The target is an RNA-binding protein from Pseudomonadota: MAELWIGNVADDVTDEEIKEFLIRYGFPAFDEIQRVPGAGSRPAVLLTFNNVEPHSLRSLEGRVHNLFWKNRTINVNVVPPREEE

The starting antibody Fv, numbered sequentially along each chain, is: VH: QVQLVESGGGVVRPGRSLRLSCAASGFTFSDYDMNWVRQAPGKGLEWVAYIRYDSSQIYYRDSVKGRFTISRDDSKNTLYLQMNSLRTEDTAVYYCARYFARKRSPIFFGGGMGVWGLGTTVTVSS VL: DIVMTQSPLSLSVTPGEPASISCRSSQSLLDKKGDPYLDWYLQKPGHSPQLLIYLNKFQFSGVPDRFSGSGSGTEYTLKISRVEAEDVGVYYCMQIRRKSVTFGQGTKLEIK

Predicted structure:
Amino acid sequence: MAELWIGNVADDVTDEEIKEFLIRYGFPAFDEIQRVPGAGSRPAVLLTFNNVEPHSLRSLEGRVHNLFWKNRTINVNVVPPREEE
Amino acid sequence: QVQLVESGGGVVRPGRSLRLSCAASGFTFSDYDMNWVRQAPGKGLEWVAYIRYDSSQIYYRDSVKGRFTISRDDSKNTLYLQMNSLRTEDTAVYYCARYFARKRSPIFFGGGMGVWGLGTTVTVSS
Amino acid sequence: DIVMTQSPLSLSVTPGEPASISCRSSQSLLDKKGDPYLDWYLQKPGHSPQLLIYLNKFQFSGVPDRFSGSGSGTEYTLKISRVEAEDVGVYYCMQIRRKSVTFGQGTKLEIK
Repeated sequence: MAELWIGNVADDVTDEEIKEFLIRYGFPAFDEIQRVPGAGSRPAVLLTFNNVEPHSLRSLEGRVHNLFWKNRTINVNVVPPREEE
Repeated sequence: QVQLVESGGGVVRPGRSLRLSCAASGFTFSDYDMNWVRQAPGKGLEWVAYIRYDSSQIYYRDSVKGRFTISRDDSKNTLYLQMNSLRTEDTAVYYCARYFARKRSPIFFGGGMGVWGLGTTVTVSS
Repeated sequence: DIVMTQSPLSLSVTPGEPASISCRSSQSLLDKKGDPYLDWYLQKPGHSPQLLIYLNKFQFSGVPDRFSGSGSGTEYTLKISRVEAEDVGVYYCMQIRRKSVTFGQGTKLEIK
């Protein structure tokens, strides 16, 4: 299971638009999306990929990180998994 | 709207007990990890306890271990902190805090507290 | 427990100028892959705390771009590139590398 953070995606960008954009850049389809709570100028989304290893997404991160899309420069990063103690 | 409302604070003598409640609304409570965080008057933040969304993991700061019990009742959308054997150093505002994302693995227990209540005040004095 | 030490404990900043808040841990906050397990919070006067940055990298919704985390291992910095009046309050780092979560003691930021 892997998770991807996308910062600065406007609130009016639909879940389907995000999915189609990422697939165009070689990502697998995400299984879940959550809009990160909070009011402000930098809306964010958290995406879950059930049968994907985090390292597979890290290799794709650079294709879209800092890309200008939907009138904003987006920040795309893999969320590190929790390490068991 | 997502909301956490603490209650049950008050003034008590050392050695007594209090039970704090945190009523949750505007989200599916059973999907989220929860924390208690306290702040003594004029002091910094201090993490107190954590409970996983399914109650399978519970952790306490050492100074409250054995005296405080965190629990949740998902049918009532309520988080609890049972505080026994209260000491003067337990005097603080107690905040209920929620992890920002619904249940997911992995998560950082006690971290990512994106939703906070307004707090309830506990004063322990003789 | 991992001890978190912040410096300075208080600072005054002229509006528009940068500010930096340091946080040092008694043990490394990195996991096996080198990712840091540290959050930053702000408590504005009279308010509950709010999450600013989690994992020293991810800005929470509504947090301006002028806030960023840097550092690794045992030394971390919250940077504010241009301080504004709304930034006043107490800043806390918090480690989540271990089950026994700990905060730093706080850094009060004031405007000159």

All structures and outcomes here are a model's predictions, plausible but untested by experiment.

The first mutant carries heavy-chain F100G, in CDR-H3, where the phenylalanine rests against the target's Trp5 and Pro37. The result is a large predicted loss, so the starting sequence remains the working design. The model cannot place this mutant reliably. Glycine probably both empties a hydrophobic contact and loosens the loop.

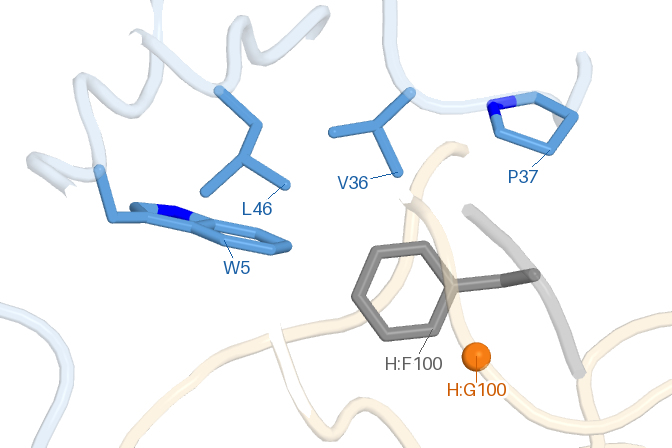
Heavy-chain F100G, overlaid on the earlier pose near target Trp5 and Pro37, with the old side chain gray, the new residue orange and the target blue. Here and below, any dashes link polar atoms that lie close in one sampled model; a bond that most other predictions lack is treated as absent in the text.

Heavy-chain A101G+R102N changes the next positions along. Ala101 grazes target Gln34 and Leu46, while Arg102 forms a salt bridge with target Glu32, lies against Gln34 and hydrogen-bonds to it through the backbone. The pair is predicted to impair binding severely. No dependable pose emerges; lost charge and added flexibility are both plausible causes.

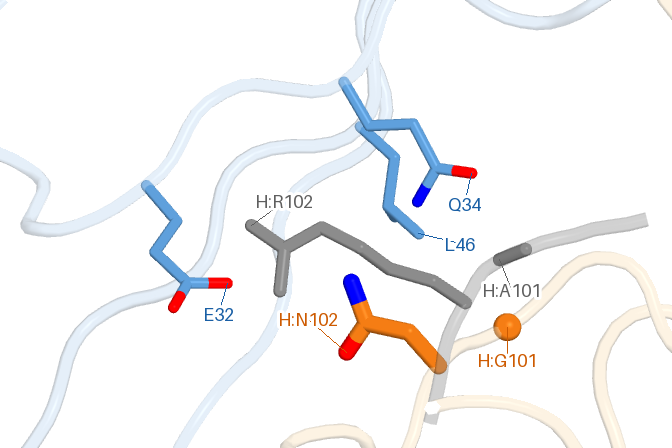
Heavy-chain A101G+R102N beside target Glu32, Gln34 and Leu46.

In heavy-chain I107Y, tyrosine replaces a CDR-H3 isoleucine that only brushes target Arg82. This brings a predicted gain and becomes the working design. Tyr107 lies along target Arg82, Glu83 and Glu84, and light-chain Ser61 gains a hydrogen bond to the backbone of target Gly38. A broad ring with a polar tip likely suits this charged tail better than a short, branched hydrocarbon.

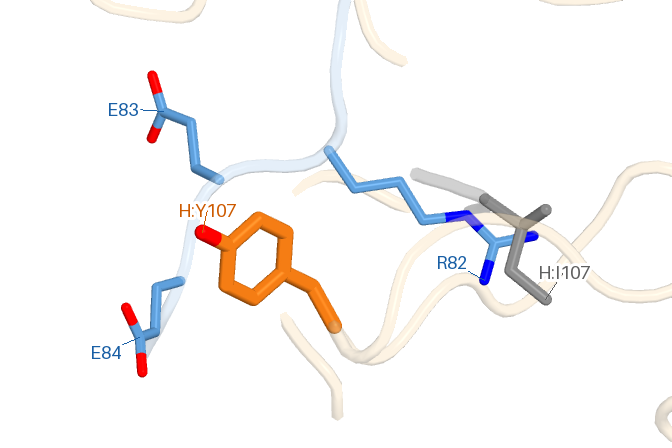
Heavy-chain I107Y by target Arg82, Glu83 and Glu84, with the old binder overlaid on the new pose.

The next mutant combines heavy-chain R104I + light-chain D31E. Arg104 currently pairs with target Glu32, and Asp31, in CDR-L1, sits against the similarly charged target Glu83. Predicted binding falls sharply, and the complex has no trustworthy arrangement. Isoleucine cannot keep the salt bridge, and the longer glutamate may bring like charges closer, but their effects cannot be separated.

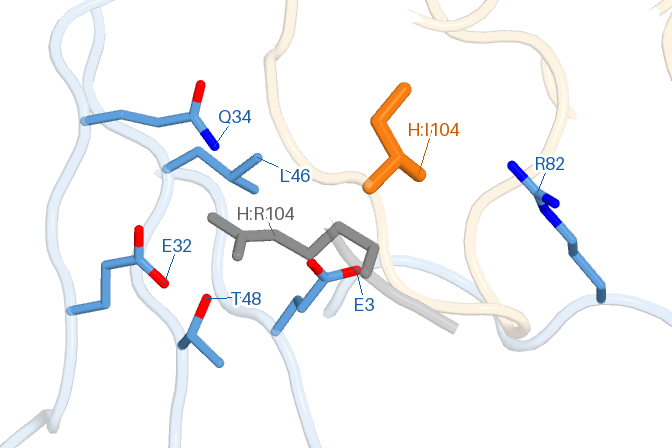
Heavy-chain R104I with target Glu3, Glu32 and Thr48.

Light-chain Q59W alters a CDR-L2 glutamine that hydrogen-bonds to target Arg42. A large predicted loss follows. The tryptophan reaches target Trp5, Gly7 and Arg42 and bonds to the Arg42 backbone, but the antibody shifts. Heavy-chain Phe100 leaves target Val36 and Pro37, and heavy-chain Arg102 loses its hydrogen bond to target Gln34. Accommodating the bulky ring apparently costs more than its contacts return.

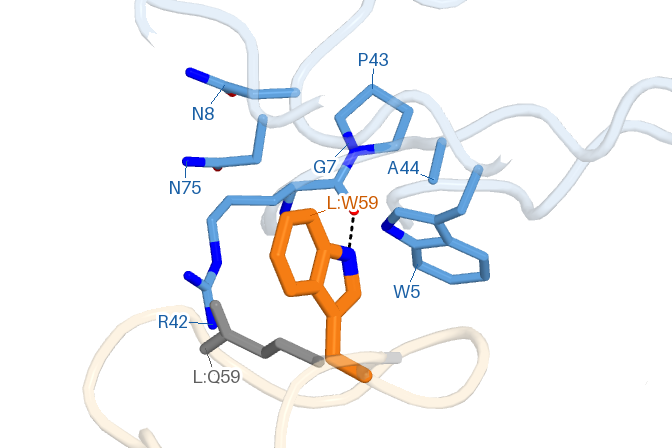
Light-chain Q59W among target Trp5, Gly7 and Arg42.

Heavy-chain F108W comes together with light-chain F60D+K99G. On the target, Phe108 skims Arg82, Phe60 covers Trp5 and Val36, and Lys99 leans on Glu85. The combination is predicted to impair binding greatly, leaving its position uncertain. Putting aspartate against a hydrophobic patch is a reasonable suspect, though the other mutations may contribute.

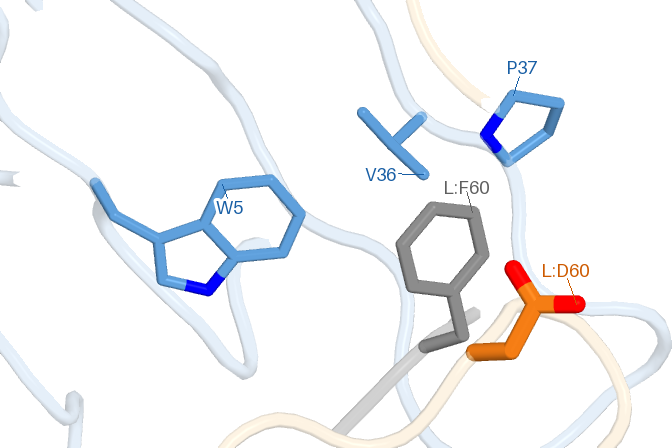
Light-chain F60D facing target Trp5, Val36 and Pro37.

Light-chain F60W, on its own, enlarges the ring that meets target Trp5 and Val36. The predicted loss is large. Tryptophan keeps those contacts and adds a hydrogen bond to the target's Pro37 backbone, yet heavy-chain Phe100 parts from target Val36 and Pro37, and light-chain Ser61 stops packing against target Gly38. This shared patch seems to have little room for a bigger ring.

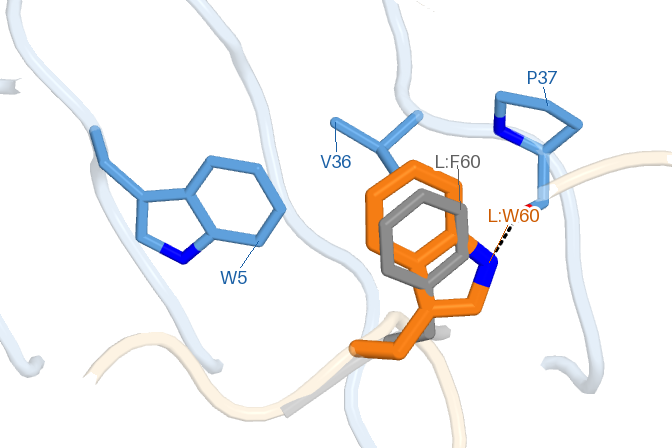
Light-chain F60W next to target Trp5, Val36 and Pro37.

Light-chain K32S+F58I+R98N touches each of that chain's CDRs. The Lys32 backbone bonds to target Glu83, Phe58 spreads over target Trp5, Asn77, Val79 and Pro80, and Arg98 just reaches target Glu85. The set is predicted to improve binding and is carried forward. Ser32 adds a side-chain hydrogen bond to Glu83, Ile58 keeps its predecessor's partners except Pro80, and Asn98 makes no lasting contact. Light-chain Gly62 and Val63 gain backbone hydrogen bonds to target Arg42, although heavy-chain Arg104 releases target Glu32. A smaller residue at 58 may let CDR-L2 settle better, but no single mutation can take the credit.

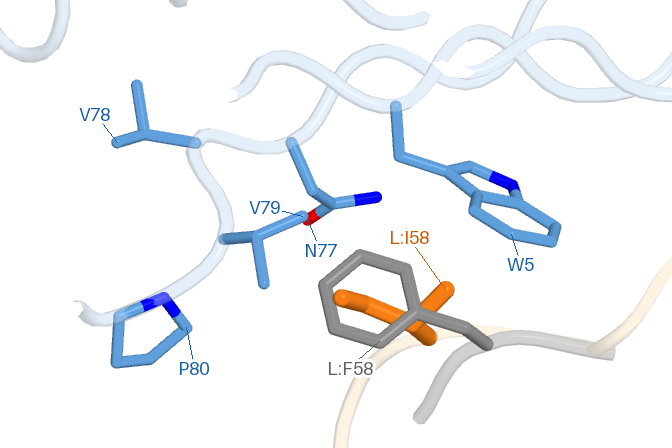
Light-chain F58I with target Trp5, Asn77, Val79 and Pro80.

Heavy-chain Q57R+Y59N replaces CDR-H2 residues that have no persistent contact with the target. The pair yields a predicted gain and joins the working design. Arg57 forms a salt bridge with target Glu84, while Asn59 stays out of contact. A long, positive side chain plausibly helps by reaching the acidic tail, although it is not tested alone.

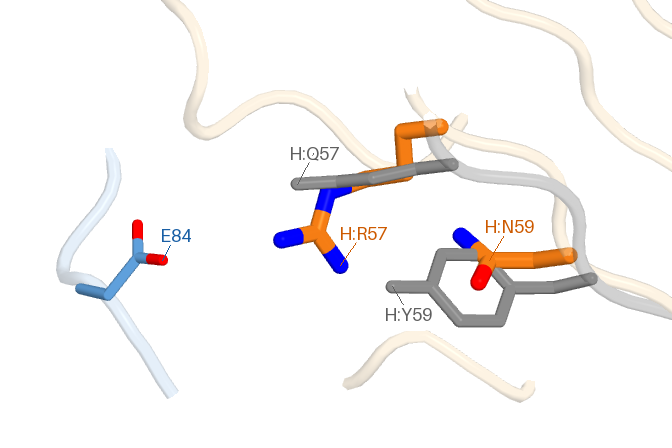
Heavy-chain Q57R+Y59N near target Glu84.

Light-chain K57A trims a CDR-L2 lysine that rests on target Pro80, close to the positive charge of target Arg58. It is predicted to impair binding severely, and the model finds no reliable placement. Any relief from repulsion seems outweighed, perhaps because the lysine's hydrocarbon stem supplies packing or supports the loop.

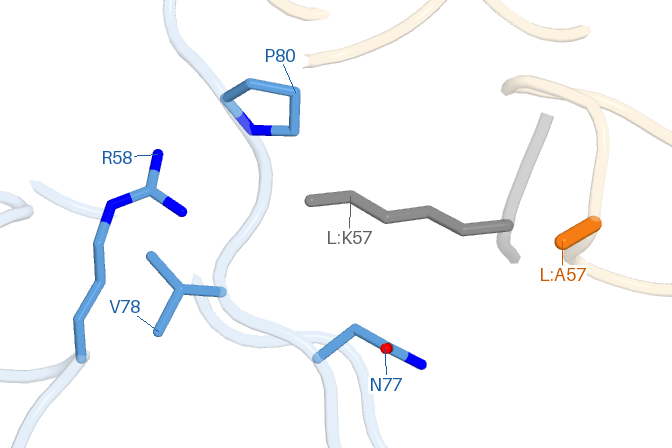
Light-chain K57A beside target Arg58 and Pro80.

With heavy-chain F100M, a flexible side chain replaces the ring lying against target Trp5. The outcome is a large predicted loss. Methionine touches both Trp5 and Val36 on the target, while light-chain Gly62 loses a backbone hydrogen bond with target Ser41. The contacts hardly explain so large an effect; a flat, rigid ring may matter more than hydrophobicity alone.

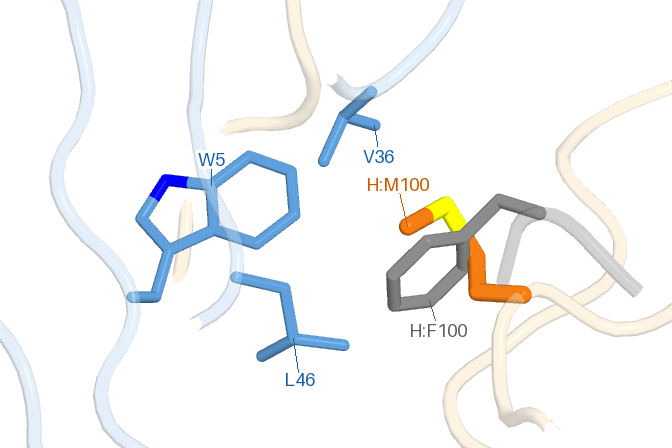
Heavy-chain F100M with target Trp5, Val36 and Leu46.

Light-chain N98D adds a negative charge in CDR-L3, where the asparagine now grazes target Glu85. This gives a predicted loss. Aspartate makes only glancing contact with target Arg82, and heavy-chain Arg102 no longer packs against target Gln34. Since the shape scarcely changes, repulsion from the acidic tail is a likely reason.

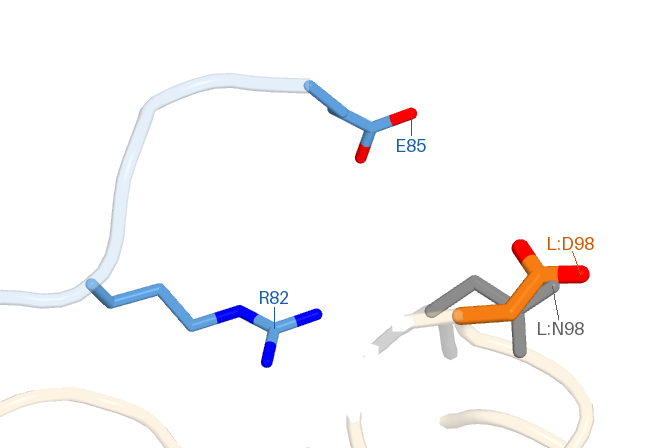
Light-chain N98D near target Arg82 and Glu85.

In heavy-chain Y99L+R102K, Tyr99 has no stable target partner, whereas Arg102 engages target Glu32 and Gln34. The mutant is predicted to impair binding. Leu99 also stays clear of the target, and Lys102 preserves the salt bridge but gives up Gln34. Charge alone may therefore be insufficient at 102, though losing Tyr99 could also reshape the loop.

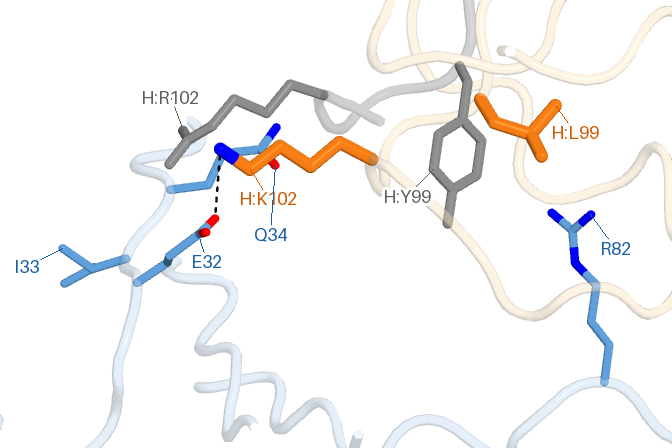
Heavy-chain Y99L+R102K with target Glu32, Gln34 and Arg82.

Heavy-chain R102Q + light-chain Q59W revisits the arginine that holds target Glu32 and Gln34 and the glutamine bonded to target Arg42. Together they produce a large predicted loss. Gln102 retains the Gln34 contacts without the salt bridge, and Trp59 trades Arg42 for a backbone hydrogen bond to target Trp5. Because Q59W was already costly alone, the price of removing the charge is unclear.

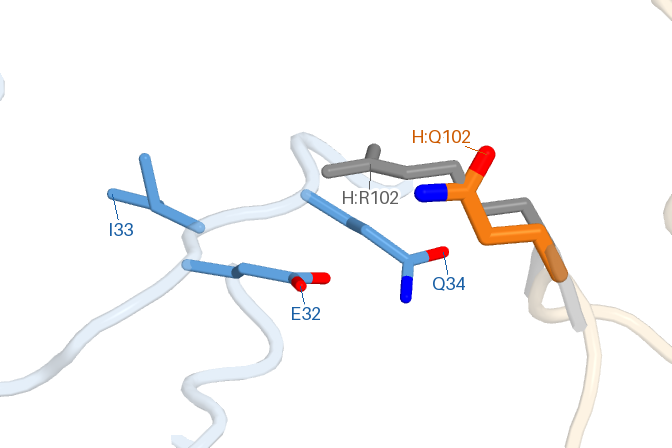
Heavy-chain R102Q alongside target Glu32, Ile33 and Gln34.

Another pairing is heavy-chain Y107R + light-chain I58V. Tyr107 lies against target Arg82 and Glu84, and Ile58 against target Trp5, Asn77 and Val79. Binding is predicted to suffer greatly. Arg107 forms a salt bridge with target Glu83, but light-chain Asp31 and the Ser32 backbone lose their contacts with that residue, and Val58 falls short of Val79. Disturbing the tail and thinning the hydrophobic packing could both contribute.

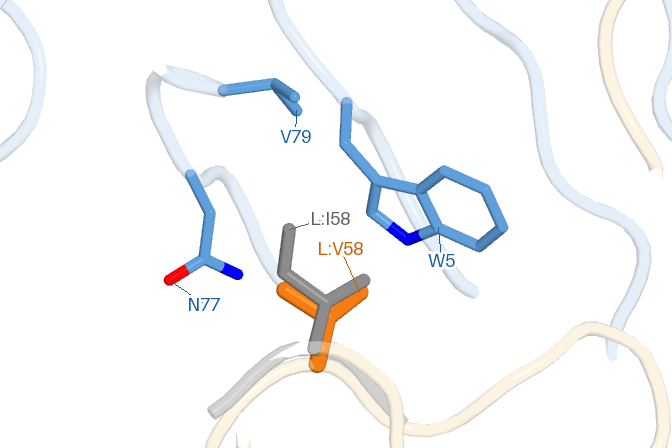
Light-chain I58V facing target Trp5, Asn77 and Val79.

Heavy-chain R104H + light-chain N98R exchanges one arginine and restores another. Arg104 by now touches target Met1 and Thr48 and forms a salt bridge with target Glu3, while Asn98 skims target Glu85. The mutant shows a predicted gain and becomes the working design. His104 only brushes Glu3, and Arg98 lightly meets target Arg82 and Glu85. These contacts do not explain the gain, though positive charge near the acidic tail may help at a distance.

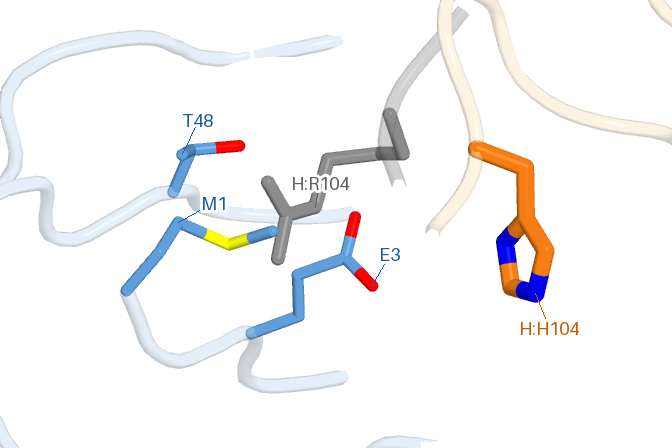
Heavy-chain R104H by target Met1, Glu3 and Thr48.

Heavy-chain F100Y+F109R is combined with light-chain S61R. Phe100 meets target Trp5, and Phe109 meets target Arg82. Ser61 nestles against target Val36 and Pro43, hydrogen-bonding to the backbone of Val36 and Pro37. The predicted loss is large, with no credible pose. Arginine may crowd the serine's niche or, at 109, repel Arg82; the effect of the tyrosine hydroxyl is unresolved.

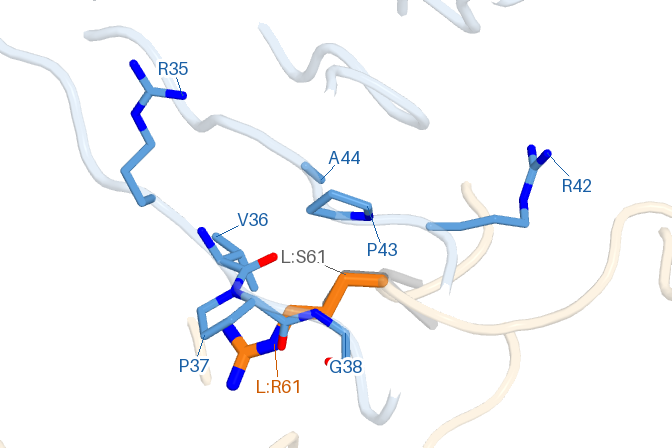
Light-chain S61R, overlaid on the earlier pose among target Val36, Pro37 and Pro43.

The best design overall carries heavy-chain Q57R+Y59N+R104H+I107Y and light-chain K32S+F58I, with light-chain position 98 back at its starting arginine. It shows a large predicted gain over the start, and its interface is modelled with confidence.

Its sequence is: VH: QVQLVESGGGVVRPGRSLRLSCAASGFTFSDYDMNWVRQAPGKGLEWVAYIRYDSSRINYRDSVKGRFTISRDDSKNTLYLQMNSLRTEDTAVYYCARYFARKHSPYFFGGGMGVWGLGTTVTVSS VL: DIVMTQSPLSLSVTPGEPASISCRSSQSLLDSKGDPYLDWYLQKPGHSPQLLIYLNKIQFSGVPDRFSGSGSGTEYTLKISRVEAEDVGVYYCMQIRRKSVTFGQGTKLEIK

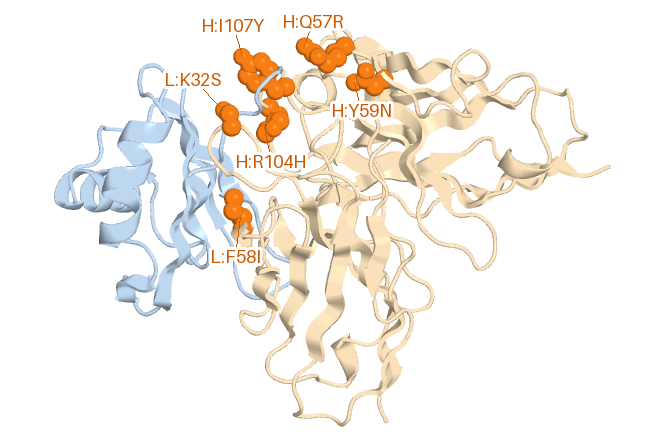
The whole final complex, with the target pale blue, the binder pale orange and side chains that differ from the start as orange spheres.

The predictions favor closely fitted hydrophobic side chains around target Trp5: phenylalanine at heavy-chain 100 and light-chain 60, with isoleucine at light-chain 58 in the best combination. Polar contacts flank this patch. Heavy-chain Arg102 engages target Glu32 and Gln34, light-chain Gln59 and the backbone at 62 and 63 hold target Arg42, and the small light-chain Ser61 bonds to the target's backbone.

Along the target's tail, from Pro80 to Glu85, the model favors aromatic packing on Arg82, notably from heavy-chain Tyr107, alongside heavy-chain Phe108 and Phe109 and light-chain Tyr37. The better combinations also offer serine at light-chain 32 to bond with target Glu83, and arginine at heavy-chain 57 and light-chain 98, although neither arginine holds a steady salt bridge in the final complex.

The predictions argue against tryptophan at light-chain 59 or 60, removing the ring at heavy-chain 100, cutting light-chain Lys57 to alanine, and placing an acid at light-chain 98. A new contact is best judged by what it displaces elsewhere in the interface.